User: What surface of the target, an S-protein homolog from Ranunculaceae, does this 86-residue minibinder cover?

Target: MGFGFSSNKIHGSKLTQLLLVAVMFLLWECSSVSGQRWISQIKTTVSVWNQLSENSTQHTGLYLHCKSADDDLGPHVLGVGQEFKWKFYVNIWETTLFWCYMAWIDTDGRQVQGSFDVYKAKRDYRKSGYHYCPRYVKRRGIYGNGPEPMFTWAPKE

Starting binder: DDDPNEKRFIYIDKNGKEYPVILKLLPDGRIRMALQKDGDVYIFIIDPDKRTVSGTVNGKPLTQAEIASILQNLGITLRSILENLQ

This is the structural model for those sequences.
């Protein structure tokens, strides 16, 4: 007894709810829909390259430490022409963010440094597009695929 | 790393709208489907043996009527989930 009259305060008996769930699941089990697709996601690759070879200091090491909210990729020192790369899936919220601290020593002995959002899903992610994101670290700044730097080192003051 | 029981998709409905989806086969044989729709993340737990579905949106429980409405409106069928989980 107790079925069907308590909708505004009680969501029905546990038995009634189980029967409704079973019927709804059965209807769903038999459903058929056309015109939809499932596309497997591909991992995104970010690659950071030391290209500080624009002058005669070919041994200029690049200190690099990249993190996300969930991962610490650890410190690395890149020689000129070397890369550090990693692969990941963009999170389901499409808010994946990797930031990197970078530092190197200029010819005058001054440390040049900065922290940059080298990957930001809201900026860089294309669901069905290109998934390779190179970042070229140069004396003028950090470059992506374009002719202008994505980030510049802080001005001297 | 890659979890062999977890697969990641973009689901595209009949109108061409795109939804990030993660399917995971749980150790007990249930299926977890995570789906992002309009900034909200839905988590569905599907038990094909007991024929039950439960779900949350951003951690808050959904009613059975809400679950049925969401899945019907998206056109996500149990068959398509099982086919893509393989």
């Amino acid at each position: 007894m107790g079925f069907g009259f308590s909708s505004n305060k009680i969501h029905g008996s546990k038995l009634t709810q189980l029967l409704l769930v079973a019927v709804m699941f059965l209807l769903w089990e038999c459903s058929s829909v056309s015109g939809q697709r499932w596309i497997s996601q591909i991992k995104t690759t970010v690659s950071v390259w030391n290209q500080l070879s624009e002058n005669s200091t070919q041994h200029t090491g690049l200190y690099l430490h990249c993190k996300s909210a969930d991962d610490d990729l650890g410190p690395h020192v890149l020689g000129v022409g070397q890369e550090f790369k990693w692969k990941f899936y963009v999170n389901i919220w499409e808010t994946t963010l990797f930031w990197c601290y970078m530092a190197w020593i200029d010819t005058d002995g001054r440390q040049v440094q900065g922290s940059f959002d080298v990957y930001k899903a809201k900026r860089d992610y294309r669901k069905s597009g290109y998934h390779y994101c190179p970042r070229y670290v140069k004396r003028r700044g950090i470059y992506g695929n374009g002719p202008e730097p994505m980030f510049t080192w802080a001005p001297k003051e | 790393d890659d979890d062999p029981n977890e697969k990641r998709f973009i689901y595209i409905d009949k109108n061409g709208k795109e939804y990030p989806v993660i399917l995971k086969l749980l150790p007990d044989g249930r299926i977890r489907m995570a789906l992002q729709k309009d900034g909200d993340v839905y988590i569905f737990i599907i038990d094909p043996d007991k024929r039950t579905v439960s779900g949350t949106v951003n951690g808050k429980p959904l009613t059975q009527a809400e679950i049925a409405s969401i899945l019907q409106n998206l056109g996500i069928t149990l068959r398509s989930i099982l086919e893509n989980l393989q």

Model: It covers a target strand around Trp38, which pairs with the binder's first strand, a helix bearing Trp28, and a loop around Ile92. Every structure and outcome here is a computed prediction, not a laboratory measurement.

User: Do Q36E and Q64I disrupt the binder's association with the target?

Model: Yes, predicted association is severely disrupted. In the starting binder, Gln36 touches target Ile92, and Gln64 meets target Val21 and Met24. This candidate has no reliable placement, so contacts cannot explain the loss. The starting design remains the current lead.

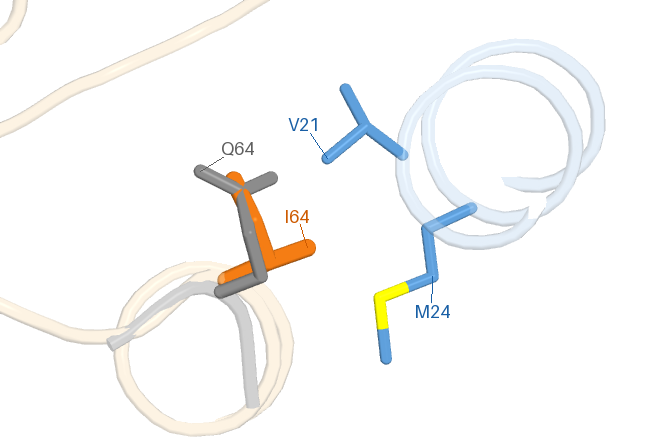
Q64I overlaid on the earlier pose near target Val21 and Met24, with the old side chain gray, the new one orange and target residues blue. Here and below, any dashes link polar atoms that lie close in one sampled model; a bond that most other predictions lack is treated as absent in the text.

User: Tell me whether I12F with Q36N affects binding.

Model: It doesn't appear to in the predictions. Binder Phe12 keeps isoleucine's backbone hydrogen bond to target Arg37 and its packing against Arg37 and Ile39. Binder Asn36 adds a hydrogen bond to target Ile92's backbone, while contacts with target Gly35 and Val33 disappear. Neither substitution is kept.

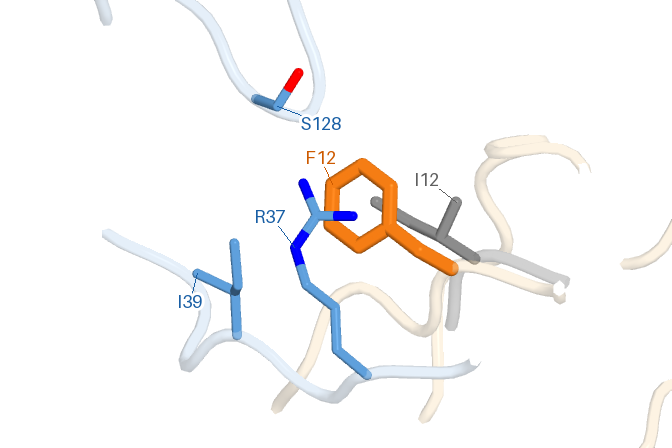
I12F beside target Arg37, Ile39 and Ser128.

User: Does the S80N, N84L candidate hold the target more tightly?

Model: Seemingly not; its predicted grip stays similar, and the current lead stands. Both positions, in the binder's second helix, touch target Trp38 before and after, suggesting some tolerance for polar or greasy side chains beside that ring.

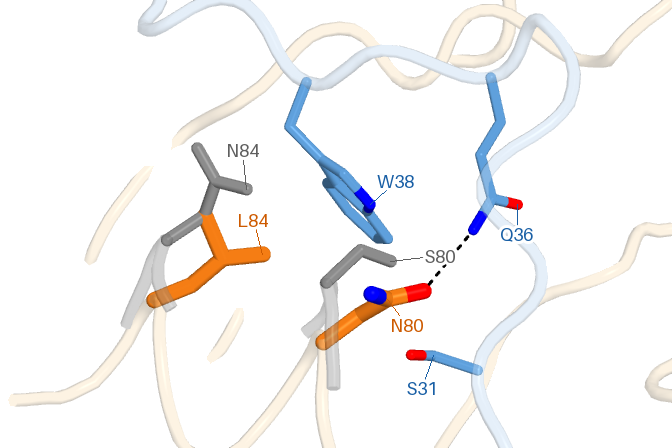
S80N and N84L with target Ser31, Gln36 and Trp38.

User: Would you expect P20T with N84W to loosen the binder's hold?

Model: Yes, the modelled hold loosens greatly, so both are dropped. Binder Pro20 lies against target Glu94 and binder Asn84 against target Trp38, but the candidate finds no dependable pose. Tryptophan may be too bulky where leucine fits, though P20T could equally be responsible.

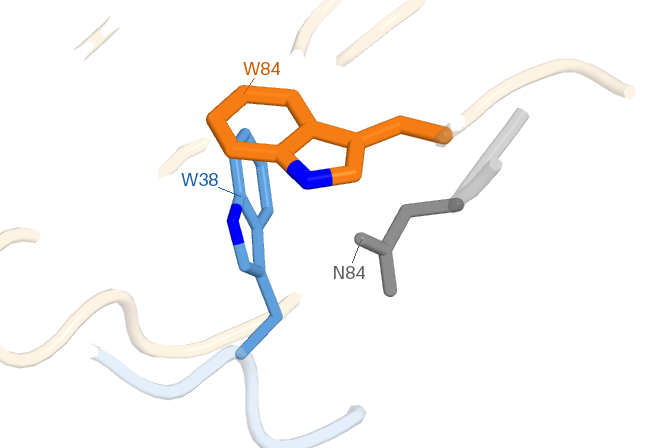
N84W overlaid on the earlier pose beside target Trp38.

User: Do L23F and S80T disrupt association?

Model: Yes, predicted association suffers badly, and neither is kept. Binder Leu23, in the second strand, and Ser80 both contact target Trp38; the candidate's placement is uncertain. Phenylalanine might crowd the ring, or branched threonine might strain the binder's helix.

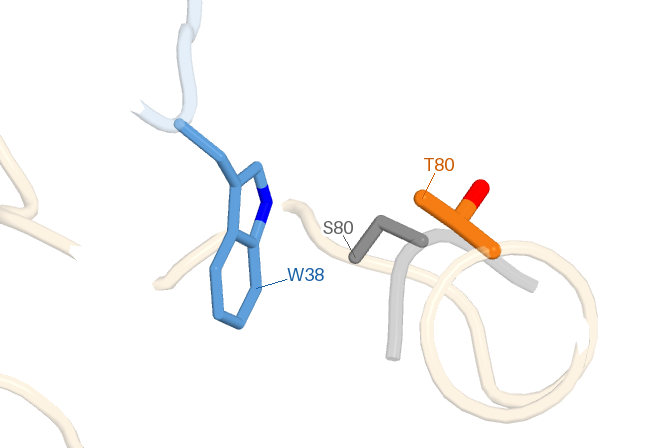
S80T overlaid on the earlier pose beside target Trp38.

User: Tell me whether F9W with K14E affects binding.

Model: It doesn't appear to; computed binding is similar. Binder Trp9 keeps phenylalanine's contacts with target Trp38, Ile39 and Ser40, and its backbone gains a hydrogen bond to target Gln41. Binder Glu14 only grazes target Gly35, where lysine rests. The starting design remains the current lead.

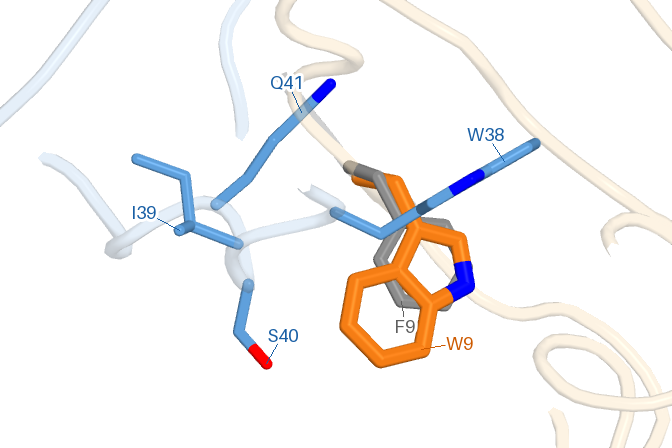
F9W with target Trp38, Ile39, Ser40 and Gln41.

User: Does the L71V, I81F candidate hold on more tightly?

Model: Seemingly not; its predicted grip loosens sharply, and it is set aside. The binder's helical Leu71 and Ile81 both meet target Trp28, with Ile81 also touching target Trp38. Shrinking one and enlarging the other may spoil this hydrophobic fit, but there is no trustworthy pose to check.

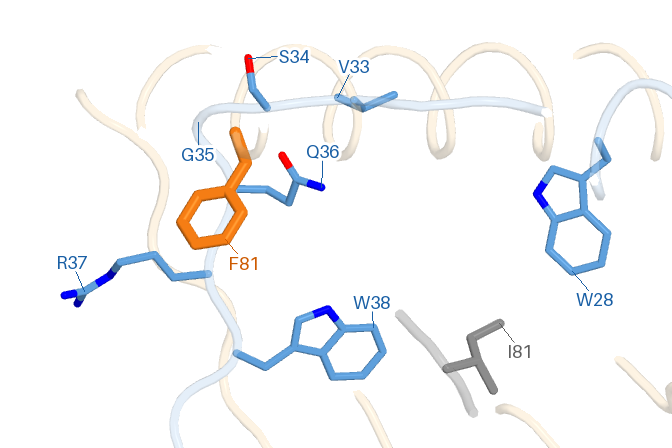
I81F overlaid on the earlier pose near target Trp28 and Val33 through Trp38.

User: Would you expect I12Q with S80I to loosen the hold?

Model: No, the predicted hold is essentially unchanged. Binder Gln12 trades isoleucine's packing for another hydrogen bond to target Arg37, while binder Ile80, like serine, touches target Trp38. Backbone pairing survives at position 12, which may explain its tolerance. Neither substitution carries forward.

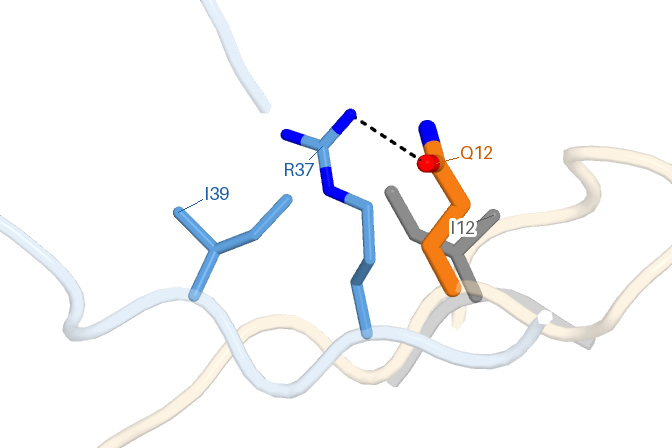
I12Q beside target Arg37 and Ile39.

User: Do Y11L and L78I disrupt association?

Model: No, predicted association is promoted, and this candidate becomes the current lead. Binder Leu11 keeps tyrosine's contacts with target Gln36 and Trp38. In the binder's second helix, position 78 stays on target Trp28 but exchanges Phe25 and Glu29 for packing and a backbone hydrogen bond with Leu27. The helices may fit together better, though neither substitution is tested alone.

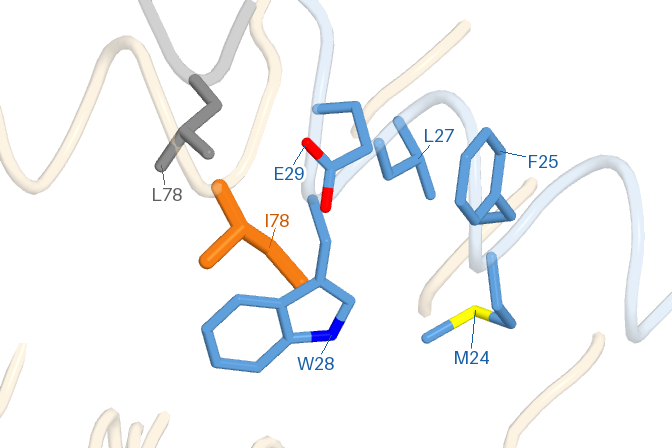
L78I with target Met24, Phe25, Leu27, Trp28 and Glu29.

User: Tell me whether D47I, T52E and T77D affect binding.

Model: They seem to: predicted binding weakens greatly, so the current lead stays. Its loop residue Thr77 touches target Leu27 and Cys30 and hydrogen-bonds to the Cys30 backbone. Aspartate only brushes Cys30, and the binder shifts. Binder positions 47 and 52 make little contact either way. Losing threonine's hydroxyl is one plausible cause.

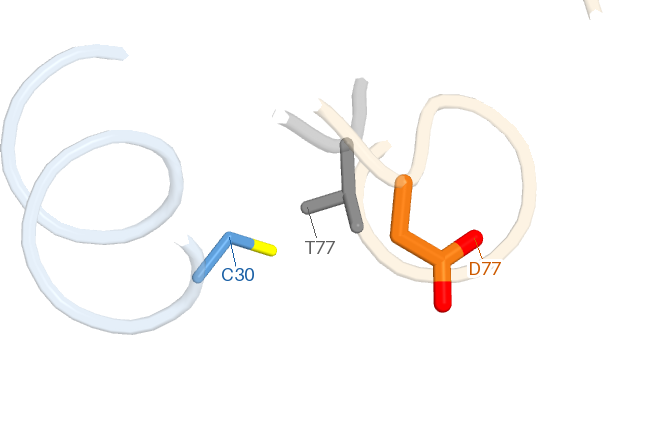
T77D near target Cys30, with the old binder overlaid on the new pose.

User: Does the P20M, Q36N candidate hold on more tightly?

Model: Seemingly yes, by prediction, and it becomes the current lead. Where binder Pro20 touches target Lys127, flexible methionine reaches target Val90, Asn91, Ile92, Glu94 and Tyr125. Binder Asn36 swaps glutamine's hydrogen bond with target Glu94 for one with Ile92's backbone. Q36N makes little difference alongside I12F, which points toward methionine without isolating it.

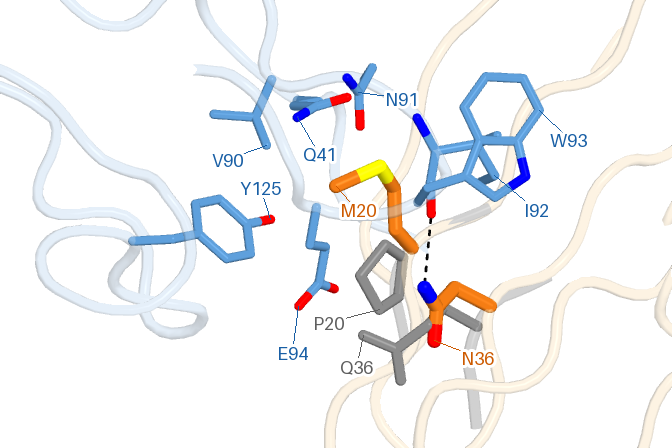
P20M and Q36N with target Val90 through Glu94 and Tyr125.

User: Would you expect Y19H, A34L and V53I to loosen the hold?

Model: No, they tighten the modelled hold, and all three join the current lead. Binder position 19 has no stable target contact either way, and Ile53 only skims target Met24 and Trp28, whereas valine rests against Trp28. Leu34, in the binder's third strand, may cover target Ile92 better than alanine does, but the contacts don't clearly explain the gain.

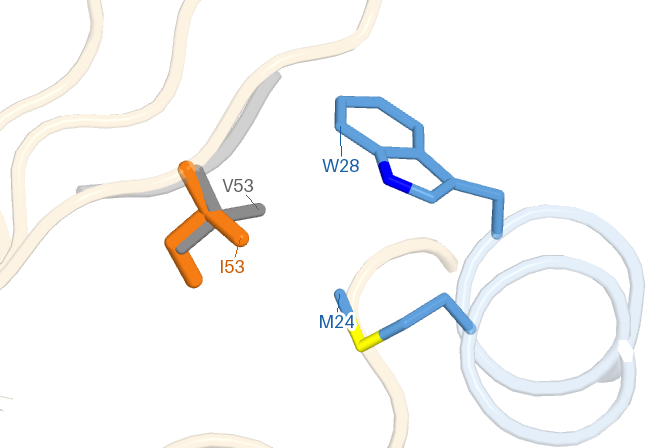
V53I near target Met24 and Trp28.

User: Do R8E and D13N disrupt association?

Model: Yes, computed association is heavily disrupted, and both are discarded. Binder Glu8 retains the backbone bond to target Gln41 but loses arginine's contact with target Tyr89. Binder position 13 hardly reaches the target in either form. Arginine often lies well against aromatic rings, so that loss or the charge reversal may be responsible.

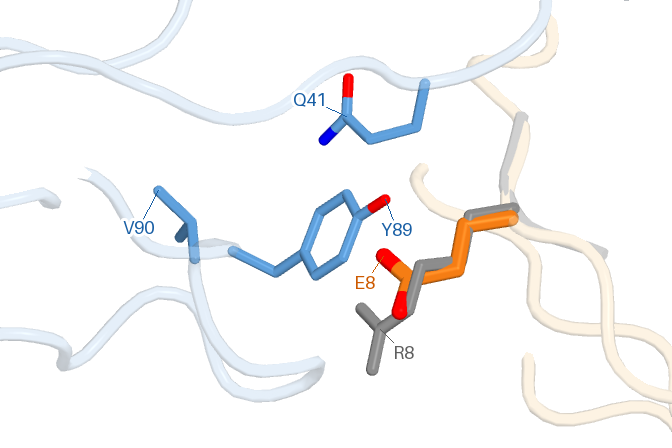
R8E with target Gln41, Tyr89 and Val90.

User: Tell me whether M20A, R51F and I81V affect binding.

Model: They seem to: predicted binding weakens, and the current lead stands. Binder Ala20 gives up methionine's broad packing across the target's Ile92 loop and Tyr125. Binder Phe51 still touches target Trp28 but lacks arginine's salt bridge to target Glu29. Either loss could matter. Binder Val81, like isoleucine, meets target Trp38.

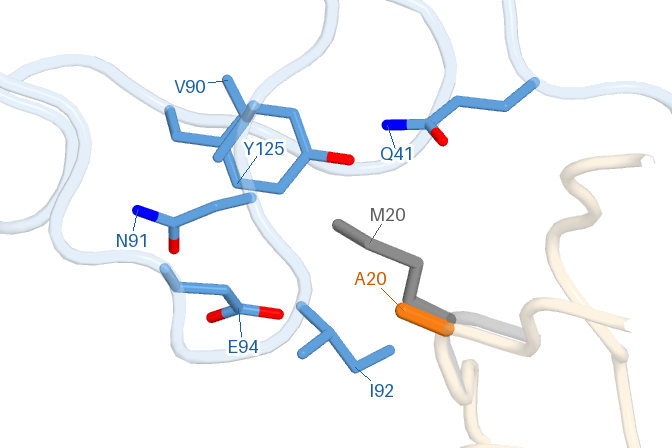
M20A with target Val90, Asn91, Ile92, Glu94 and Tyr125.

User: Does the N36Y, R51Y, L82Y candidate hold on more tightly?

Model: Seemingly not; its predicted grip loosens drastically, and it is dropped. In the current lead, Asn36 bonds to target Ile92's backbone, Arg51 pairs with target Glu29, and Leu82 grazes target Trp28. Bulky, uncharged tyrosines may break both polar links, though no reliable pose confirms this.

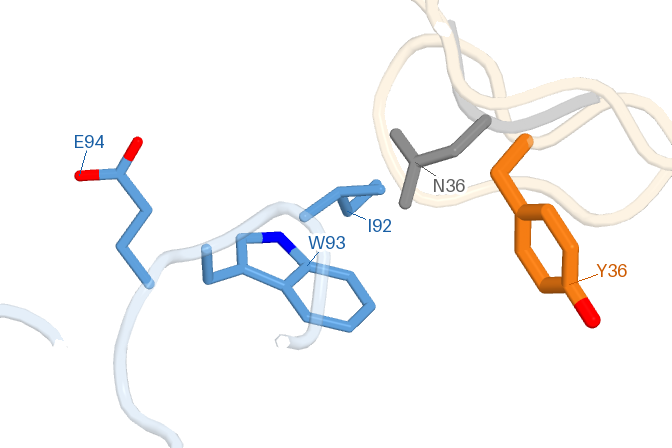
N36Y with target Ile92, Trp93 and Glu94.

User: Which design is best overall, and what does this target want from a binder?

Model: The best carries Y11L, Y19H, P20M, A34L, Q36N, V53I and L78I, and is predicted to bind far better than the start.

Final binder: DDDPNEKRFILIDKNGKEHMVILKLLPDGRIRMLLNKDGDVYIFIIDPDKRTISGTVNGKPLTQAEIASILQNLGITIRSILENLQ

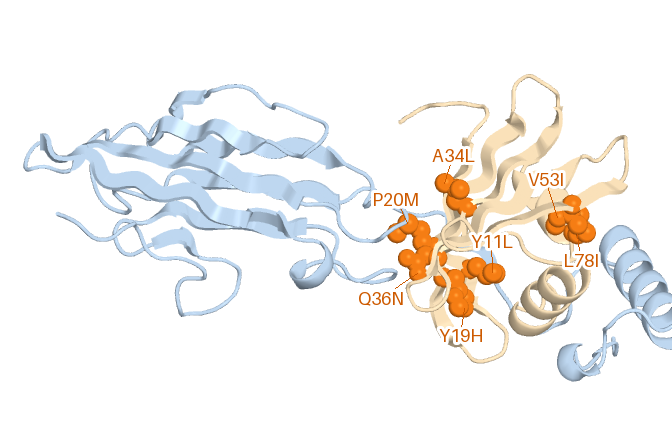
The final complex, with the target pale blue, the binder pale orange and side chains that differ from the start as orange spheres.

The predictions favor a binder strand whose positions 8, 10 and 12 pair with the backbone of target Gln41, Ile39 and Arg37, with arginine at 8 against target Tyr89 and hydrophobic side chains at 9, 11 and 81 around target Trp38. At the target's Ile92 loop, they favor binder Met20, Leu34 and the short amide of Asn36. Along the target's Leu27 to Cys30 stretch, they favor binder Thr77 and Ile78, plus positively charged Arg51 facing target Glu29.

They disfavor candidates with acidic residues at binder positions 8, 36 or 77, alanine or threonine at 20, or aromatics at 23, 36, 51, 81 or 84. Because the substitutions come in groups, each single-position preference remains an inference.